# Substitutions in a Minibinder for the Ancillary SecYEG Translocon Subunit

The target is the ancillary SecYEG translocon subunit from Candidatus Ichthyocystis hellenicum.

Target sequence: MNLYSQEEQEQIEVLRDLFRKYLPMMLTLLLVAVVGFSGHSFWSWYRNKENAQALSYYSLFQVGINAEDFGKSQQALRHLQLNFPLSPYSYLASLAFSAFAVKEKKTDDALSVLTWMIDKGDQPWATLAIVRAVPIAIDARKYDMAKEFLSSPSLTSFKPIILMEQGDLEIVQGRYADAISLYRSASEIMSERAQLDNKSWGVHDSELQKNFKSLIDERIRCAEVLS

Starting binder sequence: MSEIKSLIKFIVDFLGEKVESEDNEEGKEKFKELKKKYDDVEADPEPDEDAVEKVINGILDVAAEYQDDDEFFQTVMFLVALLMMMVDDYYNS

Predicted starting complex, target first:
């Protein structure tokens, strides 16, 4: 029998119907929240564990670099690349090893590790590897390899540097008019970015962009003299 | 060299904001050690490569204390990569 008046019972029925209607949605939202929180917590834990393990191998790599031990450095790097291929420590070690290999006059080893980064395509790291690899290939007179690197996918934000390196490749092959065109395209992008940065950014970033544009403009001037 | 020092200053300031916002005593201690190395490089108009590398290693030491913040850690590591490339170009070109 009802414990309430007929009017009170009608209000209870409305509340019960509303609760029953929204309960599945509330349980669904709770389940989504639990799954999302658990997935986020696991992903955070997994990333932290991987980076901590990669740090240990990066420290071994640094020991090899500081001892100027090419073999030890290369072995530690290979461990990073095989076991922690997505870690920033693997990418940093690859870049540092390429510089060390160039210093040791082991250009093929330097280009090999940078090719590994480019082929992985993990941005922004693949773009940095292109930027580093092109000058090394040009200095080694491996112009076909430099051209292949410059054709690899790269970030649009690095387009001025890529254009400048394309121009440098044209310079060393005596194609000065093509180089000037590439340098002017890079300088034009930097001018366009300076207008945007004046509206939104601090002096620090503006100074770096001015310095880079100045380097591009010097290349144009030199290429015009050679042409 | 002014470009290298500018990037170092940016990274140190960026780390400083993170260290100040977090309650991590190890991170604070490593940041103090970084600041000493940074002050040496800032005071020297032409620091040697070893002095700059000590700053880079100090930056990495601080970054390791905050690697649970993935966006922060990835950003710092990317900036370090840029710095290392600039340092290599400056001292080995």
């Amino acid at each position: 029998m009802n414990l309430y008046s007929q009017e009170e019972q009608e209000q209870i029925e409305v509340l019960r119907d509303l609760f029953r209607k929204y309960l599945p949605m509330m349980l669904t939202l709770l389940l989504v929240a639990v799954v999302g929180f658990s997935g986020h917590s696991f992903w955070s834990w997994y990333r932290n564990k991987e980076n901590a393990q990669a740090l240990s191998y990066y420290s071994l790599f640094q020991v090899g670099i500081n001892a100027e031990d090419f073999g030890k450095s290369q072995q530690a790097l290979r461990h990073l690349q095989l076991n922690f291929p997505l870690s920033p420590y693997s990418y940093l070690a690859s870049l540092a090893f390429s510089a060390f290999a160039v210093k040791e006059k082991k250009t093929d080893d330097a280009l090999s590790v940078l090719t590994w980064m480019i082929d992985k395509g993990d941005q922004p790291w693949a773009t940095l590897a292109i930027v580093r690899a092109v000058p090394i290939a040009i200095d080694a007179r491996k112009y076909d390899m430099a051209k292949e690197f410059l054709s690899s996918p790269s970030l649009t934000s690095f387009k001025p540097i890529i254009l400048m390196e394309q121009g440098d490749l044209e310079i060393v092959q005596g194609r000065y008019a093509d180089a000037i065109s590439l340098y002017r395209s890079a300088s034009e992008i930097m001018s366009e970015r300076a207008q945007l940065d004046n509206k939104s950014w601090g002096v620090h970033d503006s100074e770096l962009q001015k310095n880079f544009k100045s380097l591009i403009d010097e290349r144009i001037r030199c290429a015009e003299v050679l042409s | 060299m002014s470009e290298i020092k500018s990037l170092i200053k940016f990274i140190v300031d960026f780390l400083g904001e993170k260290v100040e916002s977090e309650d991590n005593e190890e991170g604070k201690e490593k940041f103090k050690e970084l600041k000493k190395k940074y002050d040496d490089v800032e005071a020297d108009p032409e620091p040697d490569e070893d002095a700059v590398e000590k700053v880079i290693n100090g930056i990495l030491d601080v970054a390791a204390e905050y690697q649970d913040d993935d966006e922060f850690f990835q950003t710092v590591m990317f900036l370090v990569a840029l710095l290392m490339m600039m340092v290599d170009d400056y001292y080995n070109s």

Nothing here was measured: the complexes are computer models, and every binding effect is a prediction drawn from those modelled interfaces.

## Variant 1: A81V, M84F, D88L

All three positions lay on binder helix 4. In the starting design, the first incumbent, A81 packed against target W125, M84 met target A96, and D88 formed a salt bridge with target R132.

The variant was predicted to bind far more weakly, so the incumbent stayed. No reliable pose emerged, and the new contacts cannot be read. D88L removed the charge that had paired with R132, a likely contributor, but the larger side chains at 81 and 84 may have mattered too.

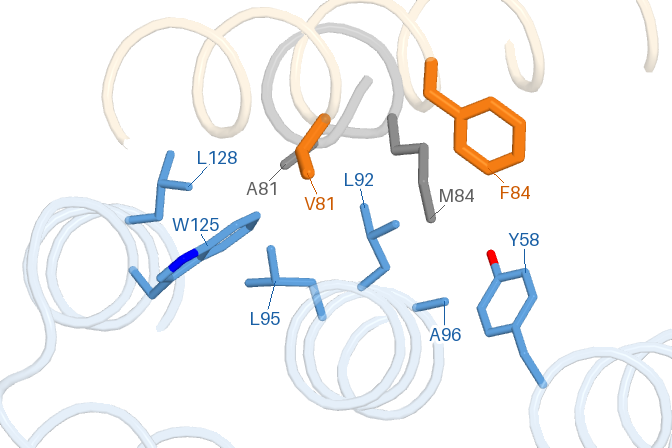
A81V and M84F near target residues Y58, L92, L95, A96, W125 and L128, with the old side chains gray, the new ones orange and the target's residues blue. Dashes in these pictures mark polar contacts in a single prediction; the text follows the consensus of the predictions, so the two can differ.

## Variant 2: L7R, L60G, D68V

L7, on helix 1, had no lasting contact with the target. L60, on helix 3, packed against target Y58, while D68, in a loop, made only slight contact with target N48.

This variant ranked lower than the incumbent, which was kept. The modelled placement was too uncertain to interpret. Glycine has no side chain to replace leucine's contact with Y58, which may explain part of the loss, though the three substitutions were not separated.

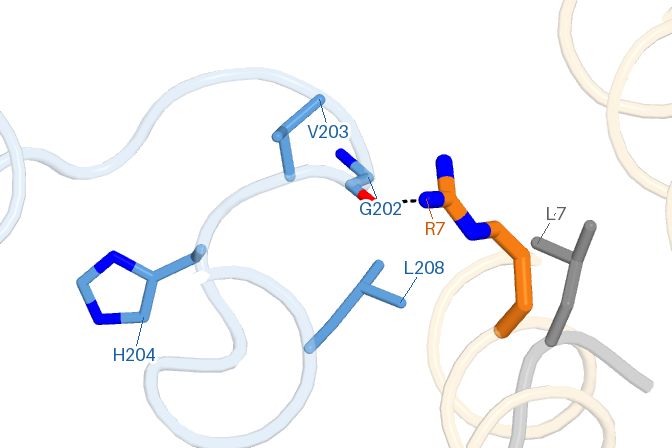
L7R near target residues G202, V203, H204 and L208.

## Variant 3: D88R

This single substitution returned to D88 on helix 4, the partner of target R132 in a salt bridge.

Predicted binding was greatly reduced, and the starting design remained the incumbent. The model offered no dependable view of R88. Because nothing else changed, the loss belongs to this substitution. The likely reason is charge: arginine put a positive group where a negative one had faced R132.

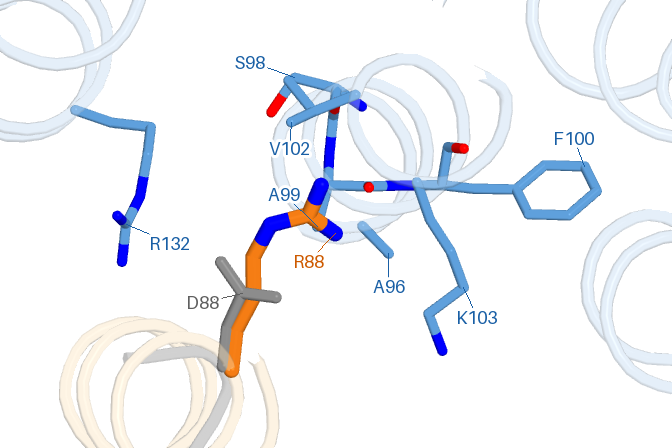
D88R, with the variant laid onto the earlier design's pose, near target residues A96, S98, A99, F100, V102, K103 and R132.

## Variant 4: F10H, M77R, F78Y

F10, on helix 1, had no lasting target contact. On helix 4, M77 packed against target P88, Y89 and L92, and F78 against target P124, L128 and F158.

The variant ranked far worse and was not carried forward. Its pose could not be trusted. M77R placed a charge in a largely nonpolar setting, a plausible problem, but the other two substitutions may share the blame.

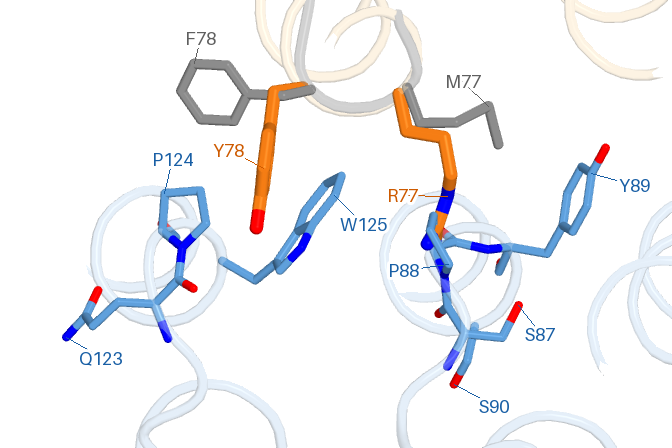
M77R and F78Y, with the variant laid onto the earlier design's pose, near target residues S87, P88, Y89, S90, Q123, P124 and W125.

## Variant 5: S6M, Q67A, F78I

S6, on helix 1, had no lasting contact. Q67, in the loop before helix 4, packed against target N51, and F78 rested against target P124, L128 and F158.

Predicted binding fell a long way, leaving the incumbent in place. Again there was no pose firm enough to compare. Q67A and F78I both shortened or reduced side chains that had met the target, which may have cost contact; the trial does not say which mattered more.

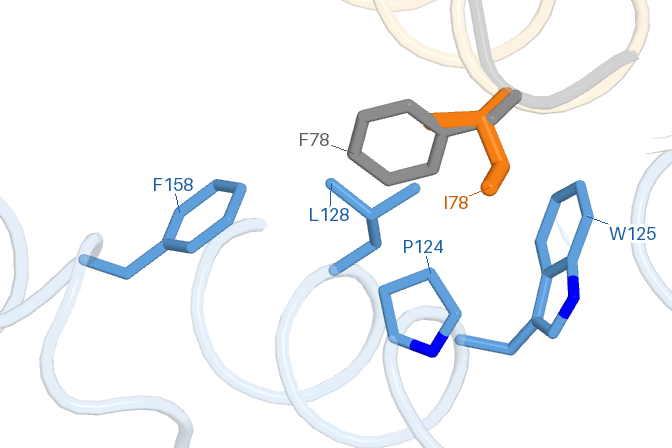
F78I, with the variant laid onto the earlier design's pose, near target residues P124, W125, L128 and F158.

## Variant 6: E3N, D68P, M77R

E3, on helix 1, packed against target L208 and N211 and hydrogen-bonded to N211. D68 made slight contact with target N48, and M77 packed against target P88, Y89 and L92.

Predicted binding was essentially unchanged, so the incumbent stayed. The binder adopted a different pose, in which N3 met target Q123, while P68 and R77 had no lasting contacts. R77 may have been tolerated because it no longer sat against the nonpolar patch. The contacts do not fully explain the level result.

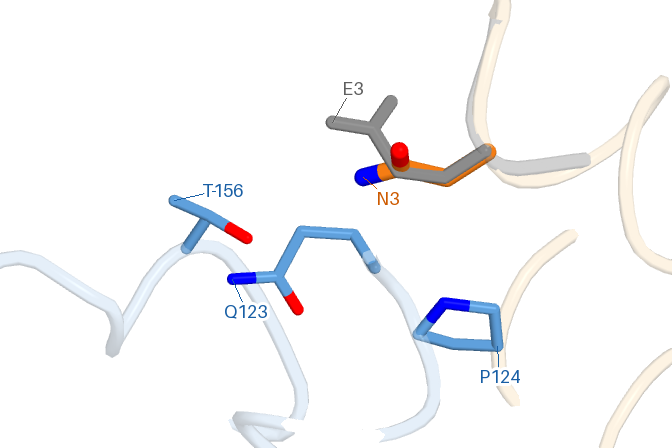
E3N, with the old binder laid onto the new pose, near target residues Q123, P124 and T156.

## Variant 7: A64W, A81Y, N92E

A64, on helix 3, lightly touched target L55 and Y89. On helix 4, A81 packed against target W125, and N92 had a slight contact with target K103.

The variant was predicted to bind much worse than the incumbent, which was retained. The new interface was not confidently resolved. Two alanines had become large aromatics, so crowding is a reasonable inference, though neither was tested alone.

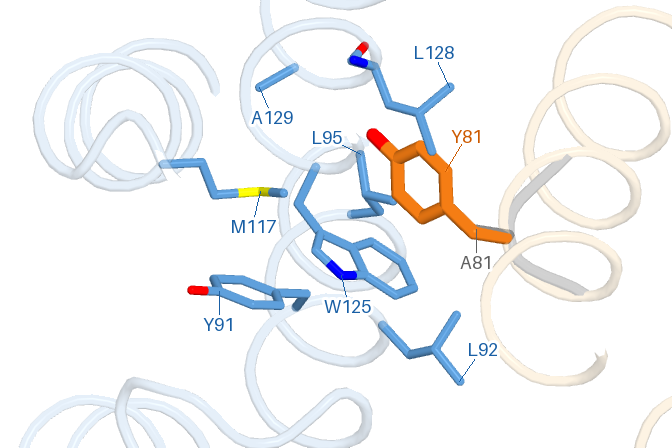
A81Y, with the variant laid onto the earlier design's pose, near target residues Y91, L92, L95, M117, W125, L128 and A129.

## Variant 8: D70Q, M77W, M85W

All three residues belonged to helix 4. D70 formed a salt bridge with target R47, M77 packed against target P88, Y89 and L92, and M85 against target L128, V131 and R132.

This one ranked far lower, and the starting design was still the incumbent. The modelled contacts were not reliable. Glutamine is neutral and cannot keep the salt bridge to R47, while the two tryptophans added bulk; either change could have contributed.

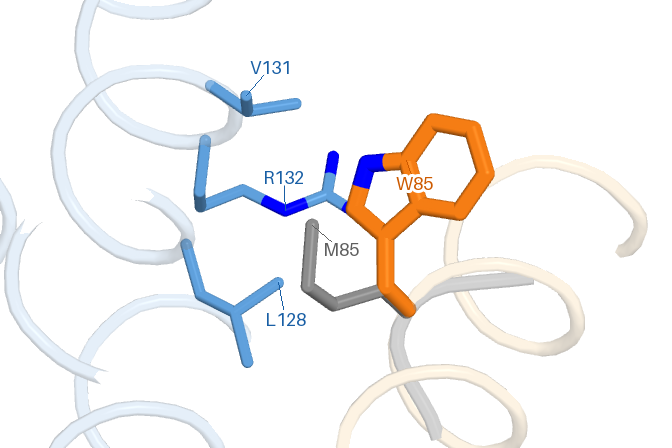
M85W, with the variant laid onto the earlier design's pose, near target residues L128, V131 and R132.

## Variant 9: Q67V, A81F, N92Y

Q67 packed against target N51 from the loop, A81 against target W125 from helix 4, and N92, also on helix 4, lightly touched target K103.

Predicted binding was severely reduced, and the incumbent did not change. Confidence in the pose was too low to follow individual contacts. Phenylalanine is much larger than alanine, so poor fit near W125 is possible, but the combination hides each substitution's share.

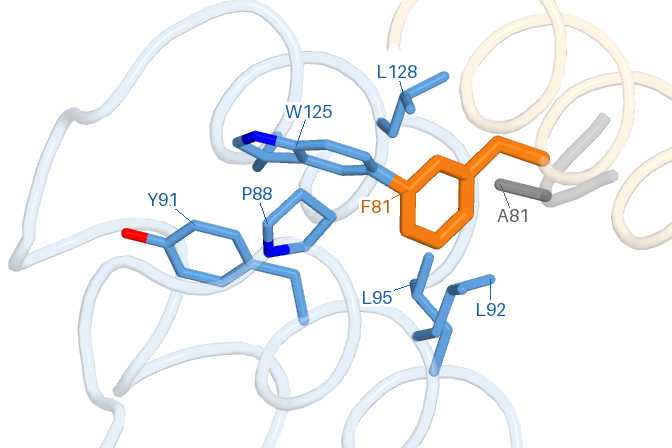
A81F near target residues P88, Y91, L92, L95, W125 and L128.

## Variant 10: M77F, L82Y, M85H

These helix 4 residues had different roles. M77 packed against target P88, Y89 and L92; L82 only grazed target L128; M85 packed against target L128, V131 and R132.

The variant was predicted to bind far more weakly than the incumbent, which stayed in place. It gave no trustworthy new contacts. M85H replaced a nonpolar side chain with a more polar one, a possible factor alongside the aromatic substitutions at 77 and 82.

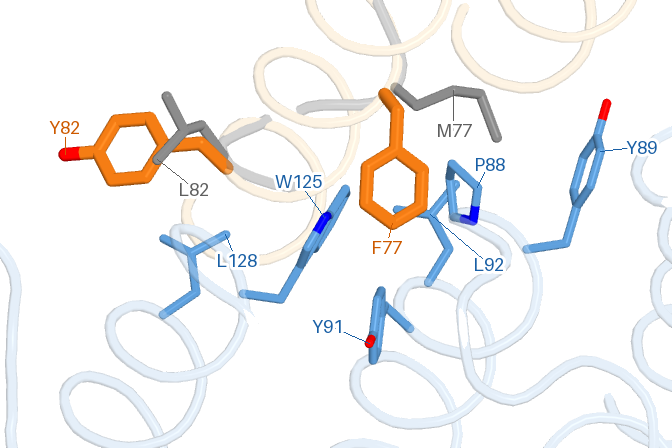
M77F and L82Y, with the variant laid onto the earlier design's pose, near target residues P88, Y89, Y91, L92, W125 and L128.

## Variant 11: M77Y

Here M77 was changed alone. Its side chain packed against target P88, Y89 and L92 from helix 4.

The variant ranked far worse, so the incumbent was kept. The model did not settle on a convincing pose, but the loss can be assigned to M77Y. Tyrosine's bulky ring and polar hydroxyl probably suited this site less well than methionine's flexible, nonpolar chain.

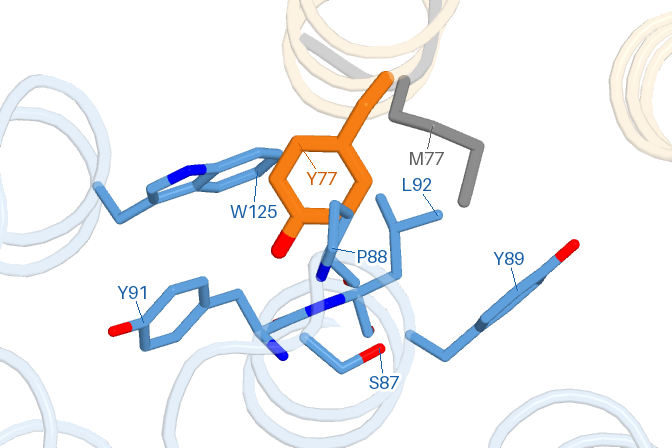
M77Y, with the variant laid onto the earlier design's pose, near target residues S87, P88, Y89, Y91, L92 and W125.

## Variant 12: M84I

M84, on helix 4, packed against target A96, and it was the only residue altered.

Predicted binding dropped sharply, and the starting design remained the incumbent. The new contacts were unresolved. Both side chains are nonpolar, so lost hydrophobic character is not an obvious answer. Isoleucine's branched shape may have fitted less well, but the contacts do not establish that.

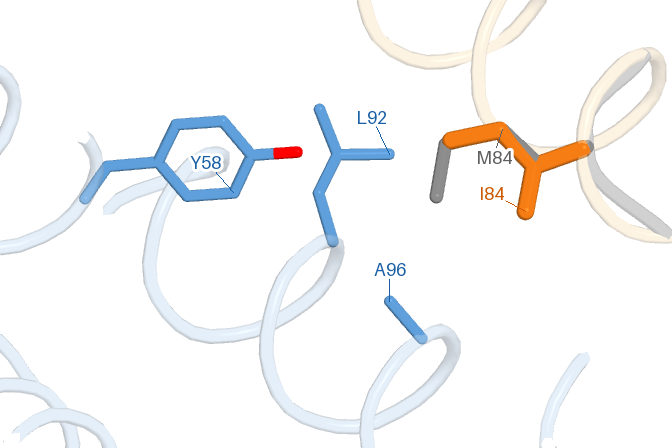
M84I, with the variant laid onto the earlier design's pose, near target residues Y58, L92 and A96.

## Variant 13: Q67M

Q67 sat in the loop before helix 4 and packed against target N51. No other residue was altered.

The variant was predicted to bind far more tightly and became the new incumbent. M67 kept the contact with N51 and added one with target A52. Methionine's nonpolar side chain probably suited A52 better than glutamine's polar one.

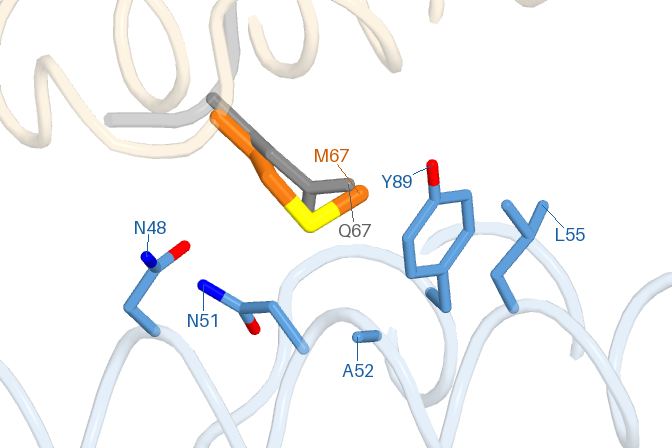
Q67M near target residues N48, N51, A52, L55 and Y89.

## Variant 14: M85I

In the new incumbent, M85 on helix 4 packed against target L128 and R132, and its backbone hydrogen-bonded to R132.

Predicted binding was about the same, so the Q67M design remained the incumbent. The pose shifted: I85 still packed against L128 and R132, but the backbone hydrogen bond was gone. Retaining a nonpolar side chain may have preserved enough contact to offset that loss.

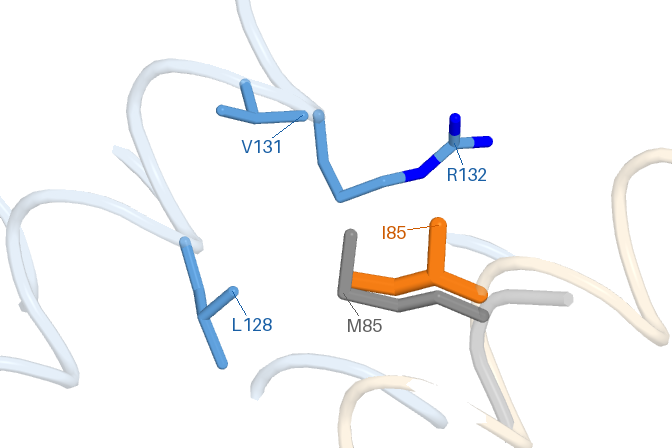
M85I near target residues L128, V131 and R132.

## Variant 15: D70P, Q74N, M85I

D70 held a salt bridge with target R47. Q74, also on helix 4, lightly touched target R47, P88 and W125, while M85 packed against target L128 and R132 and hydrogen-bonded to R132 through its backbone.

The variant ranked worse and was set aside. P70 kept only a slight contact with target N48, N74 lightly touched target W43 and P88, and I85 kept only L128. Elsewhere, M67 gained target L55 and Y89, and L82 gained L128. Since M85I alone had been neutral, losing the D70 charge is a likelier contributor, though Q74N was not isolated.

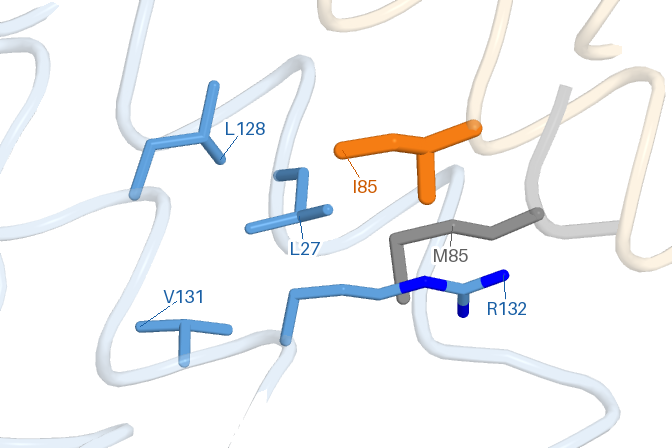
M85I near target residues L27, L128, V131 and R132.

## Variant 16: E3L, E22D, M85I

E3, on helix 1, packed against target L208 and hydrogen-bonded to target N211. E22, in a loop, had no lasting contact. M85 packed against target L128 and R132, with a backbone hydrogen bond to R132.

Predicted binding was improved, and this variant became the incumbent. L3 packed against L208 and N211, D22 remained without lasting contact, and I85 kept L128 and R132. M67 also gained target L55 and Y89, while binder D89 lost its salt bridge with R132. Leucine's nonpolar match to L208 may have helped, but the gain cannot be assigned to E3L alone.

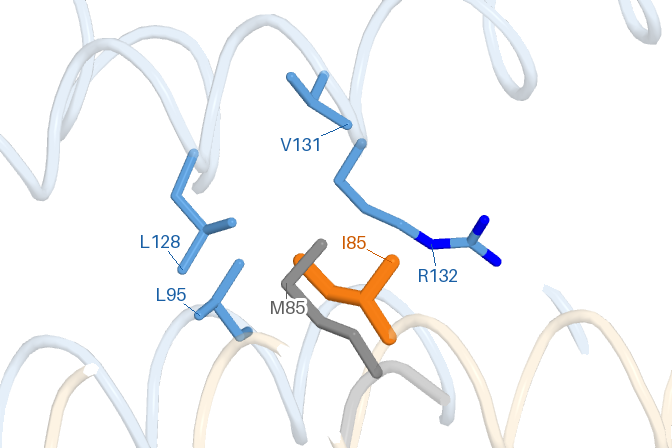
M85I near target residues L95, L128, V131 and R132.

## Variant 17: F10L, N57D, L60R

In this incumbent, F10 on helix 1 packed against target D205. On helix 3, N57 lightly touched target Q62, and L60 packed against target Y58.

The variant was predicted to bind much more weakly, so the previous design was kept. No secure pose was available. L60R put a positive charge where a nonpolar side chain had met Y58, one possible cause among three.

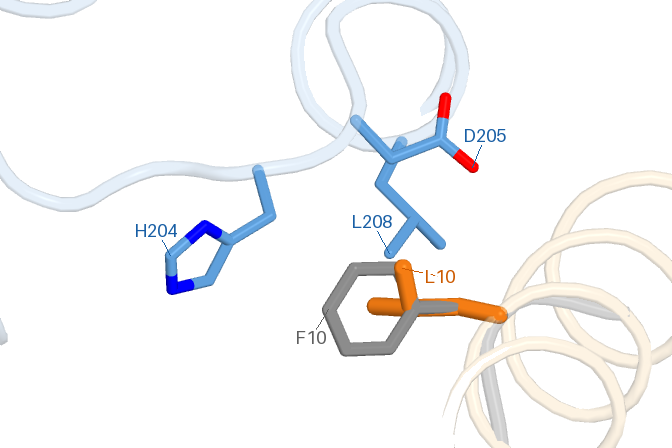
F10L, with the variant laid onto the earlier design's pose, near target residues H204, D205 and L208.

## Variant 18: M77T, F78A, L82F

On helix 4, M77 packed against target P88, Y89, L92 and W125. F78 met target P124, W125, L128 and F158, while L82 made slight contact with L128.

The variant ranked higher and became the incumbent. T77 kept P88, L92 and W125 but lost Y89. A78 retained only light contacts with P124, W125 and L128, and F82 now packed against L128 and target I161. The larger aromatic at 82 may have compensated for the smaller side chain at 78, but the three effects were not separated.

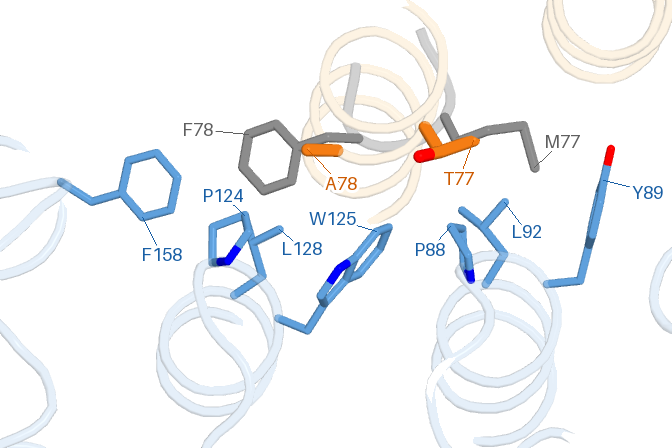
M77T and F78A near target residues P88, Y89, L92, P124, W125, L128 and F158.

## The Best Design

Variant 18 was the best design overall, and was predicted to bind far more tightly than the starting design. It combined E3L, E22D, Q67M, M77T, F78A, L82F and M85I.

Final binder sequence: MSLIKSLIKFIVDFLGEKVESDDNEEGKEKFKELKKKYDDVEADPEPDEDAVEKVINGILDVAAEYMDDDEFFQTVTALVAFLMIMVDDYYNS

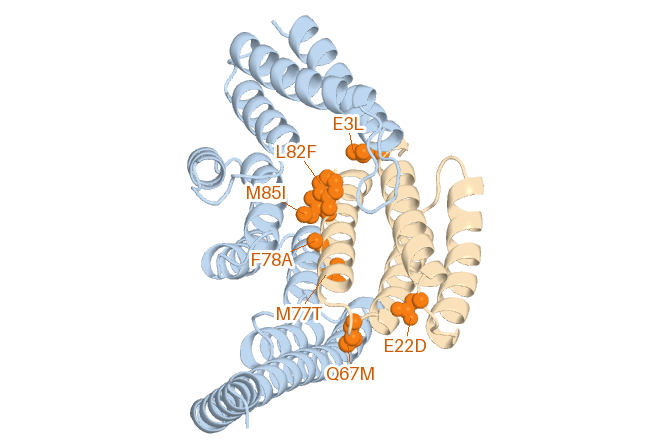
The whole final complex, with the target pale blue, the binder pale orange and the side chains that differ from the start shown as orange spheres.

## What This Target Wants from a Binder

The predictions favor a mostly nonpolar helix 4 face against target P88, L92, L95, A96, W125 and L128. At binder position 77, threonine appeared in the best design, whereas tyrosine alone was strongly unfavorable; phenylalanine and tryptophan appeared only in losing combinations. Arginine there gave one large loss and one level result in a different pose. The safer reading is to avoid large aromatics at 77.

Alanine is favored at 81, although valine, tyrosine and phenylalanine were never tested there alone. Methionine is favored at 84, where isoleucine alone did badly. At 85, isoleucine was tolerated in place of methionine, while tryptophan and histidine occurred only in poor combinations. The pairing of A78 with F82 looked promising, but only as part of a set that included T77.

Position 67 gave the clearest gain: the predictions favor methionine's long, nonpolar side chain beside target N51 and A52. On helix 1, L3 is a reasonable choice near target L208 and N211, and F10 is worth keeping against the surface around target W201, V203 and D205, though neither was isolated. On helix 3, L60 appears useful against target Y58; glycine and arginine there came only in losing sets.

Charge calls for care. The predictions favor keeping D70 opposite target R47, with some doubt because its replacements were always combined with others. They also disfavor arginine at 88, near target R132, even though the final interface does not rely on a salt bridge from D88.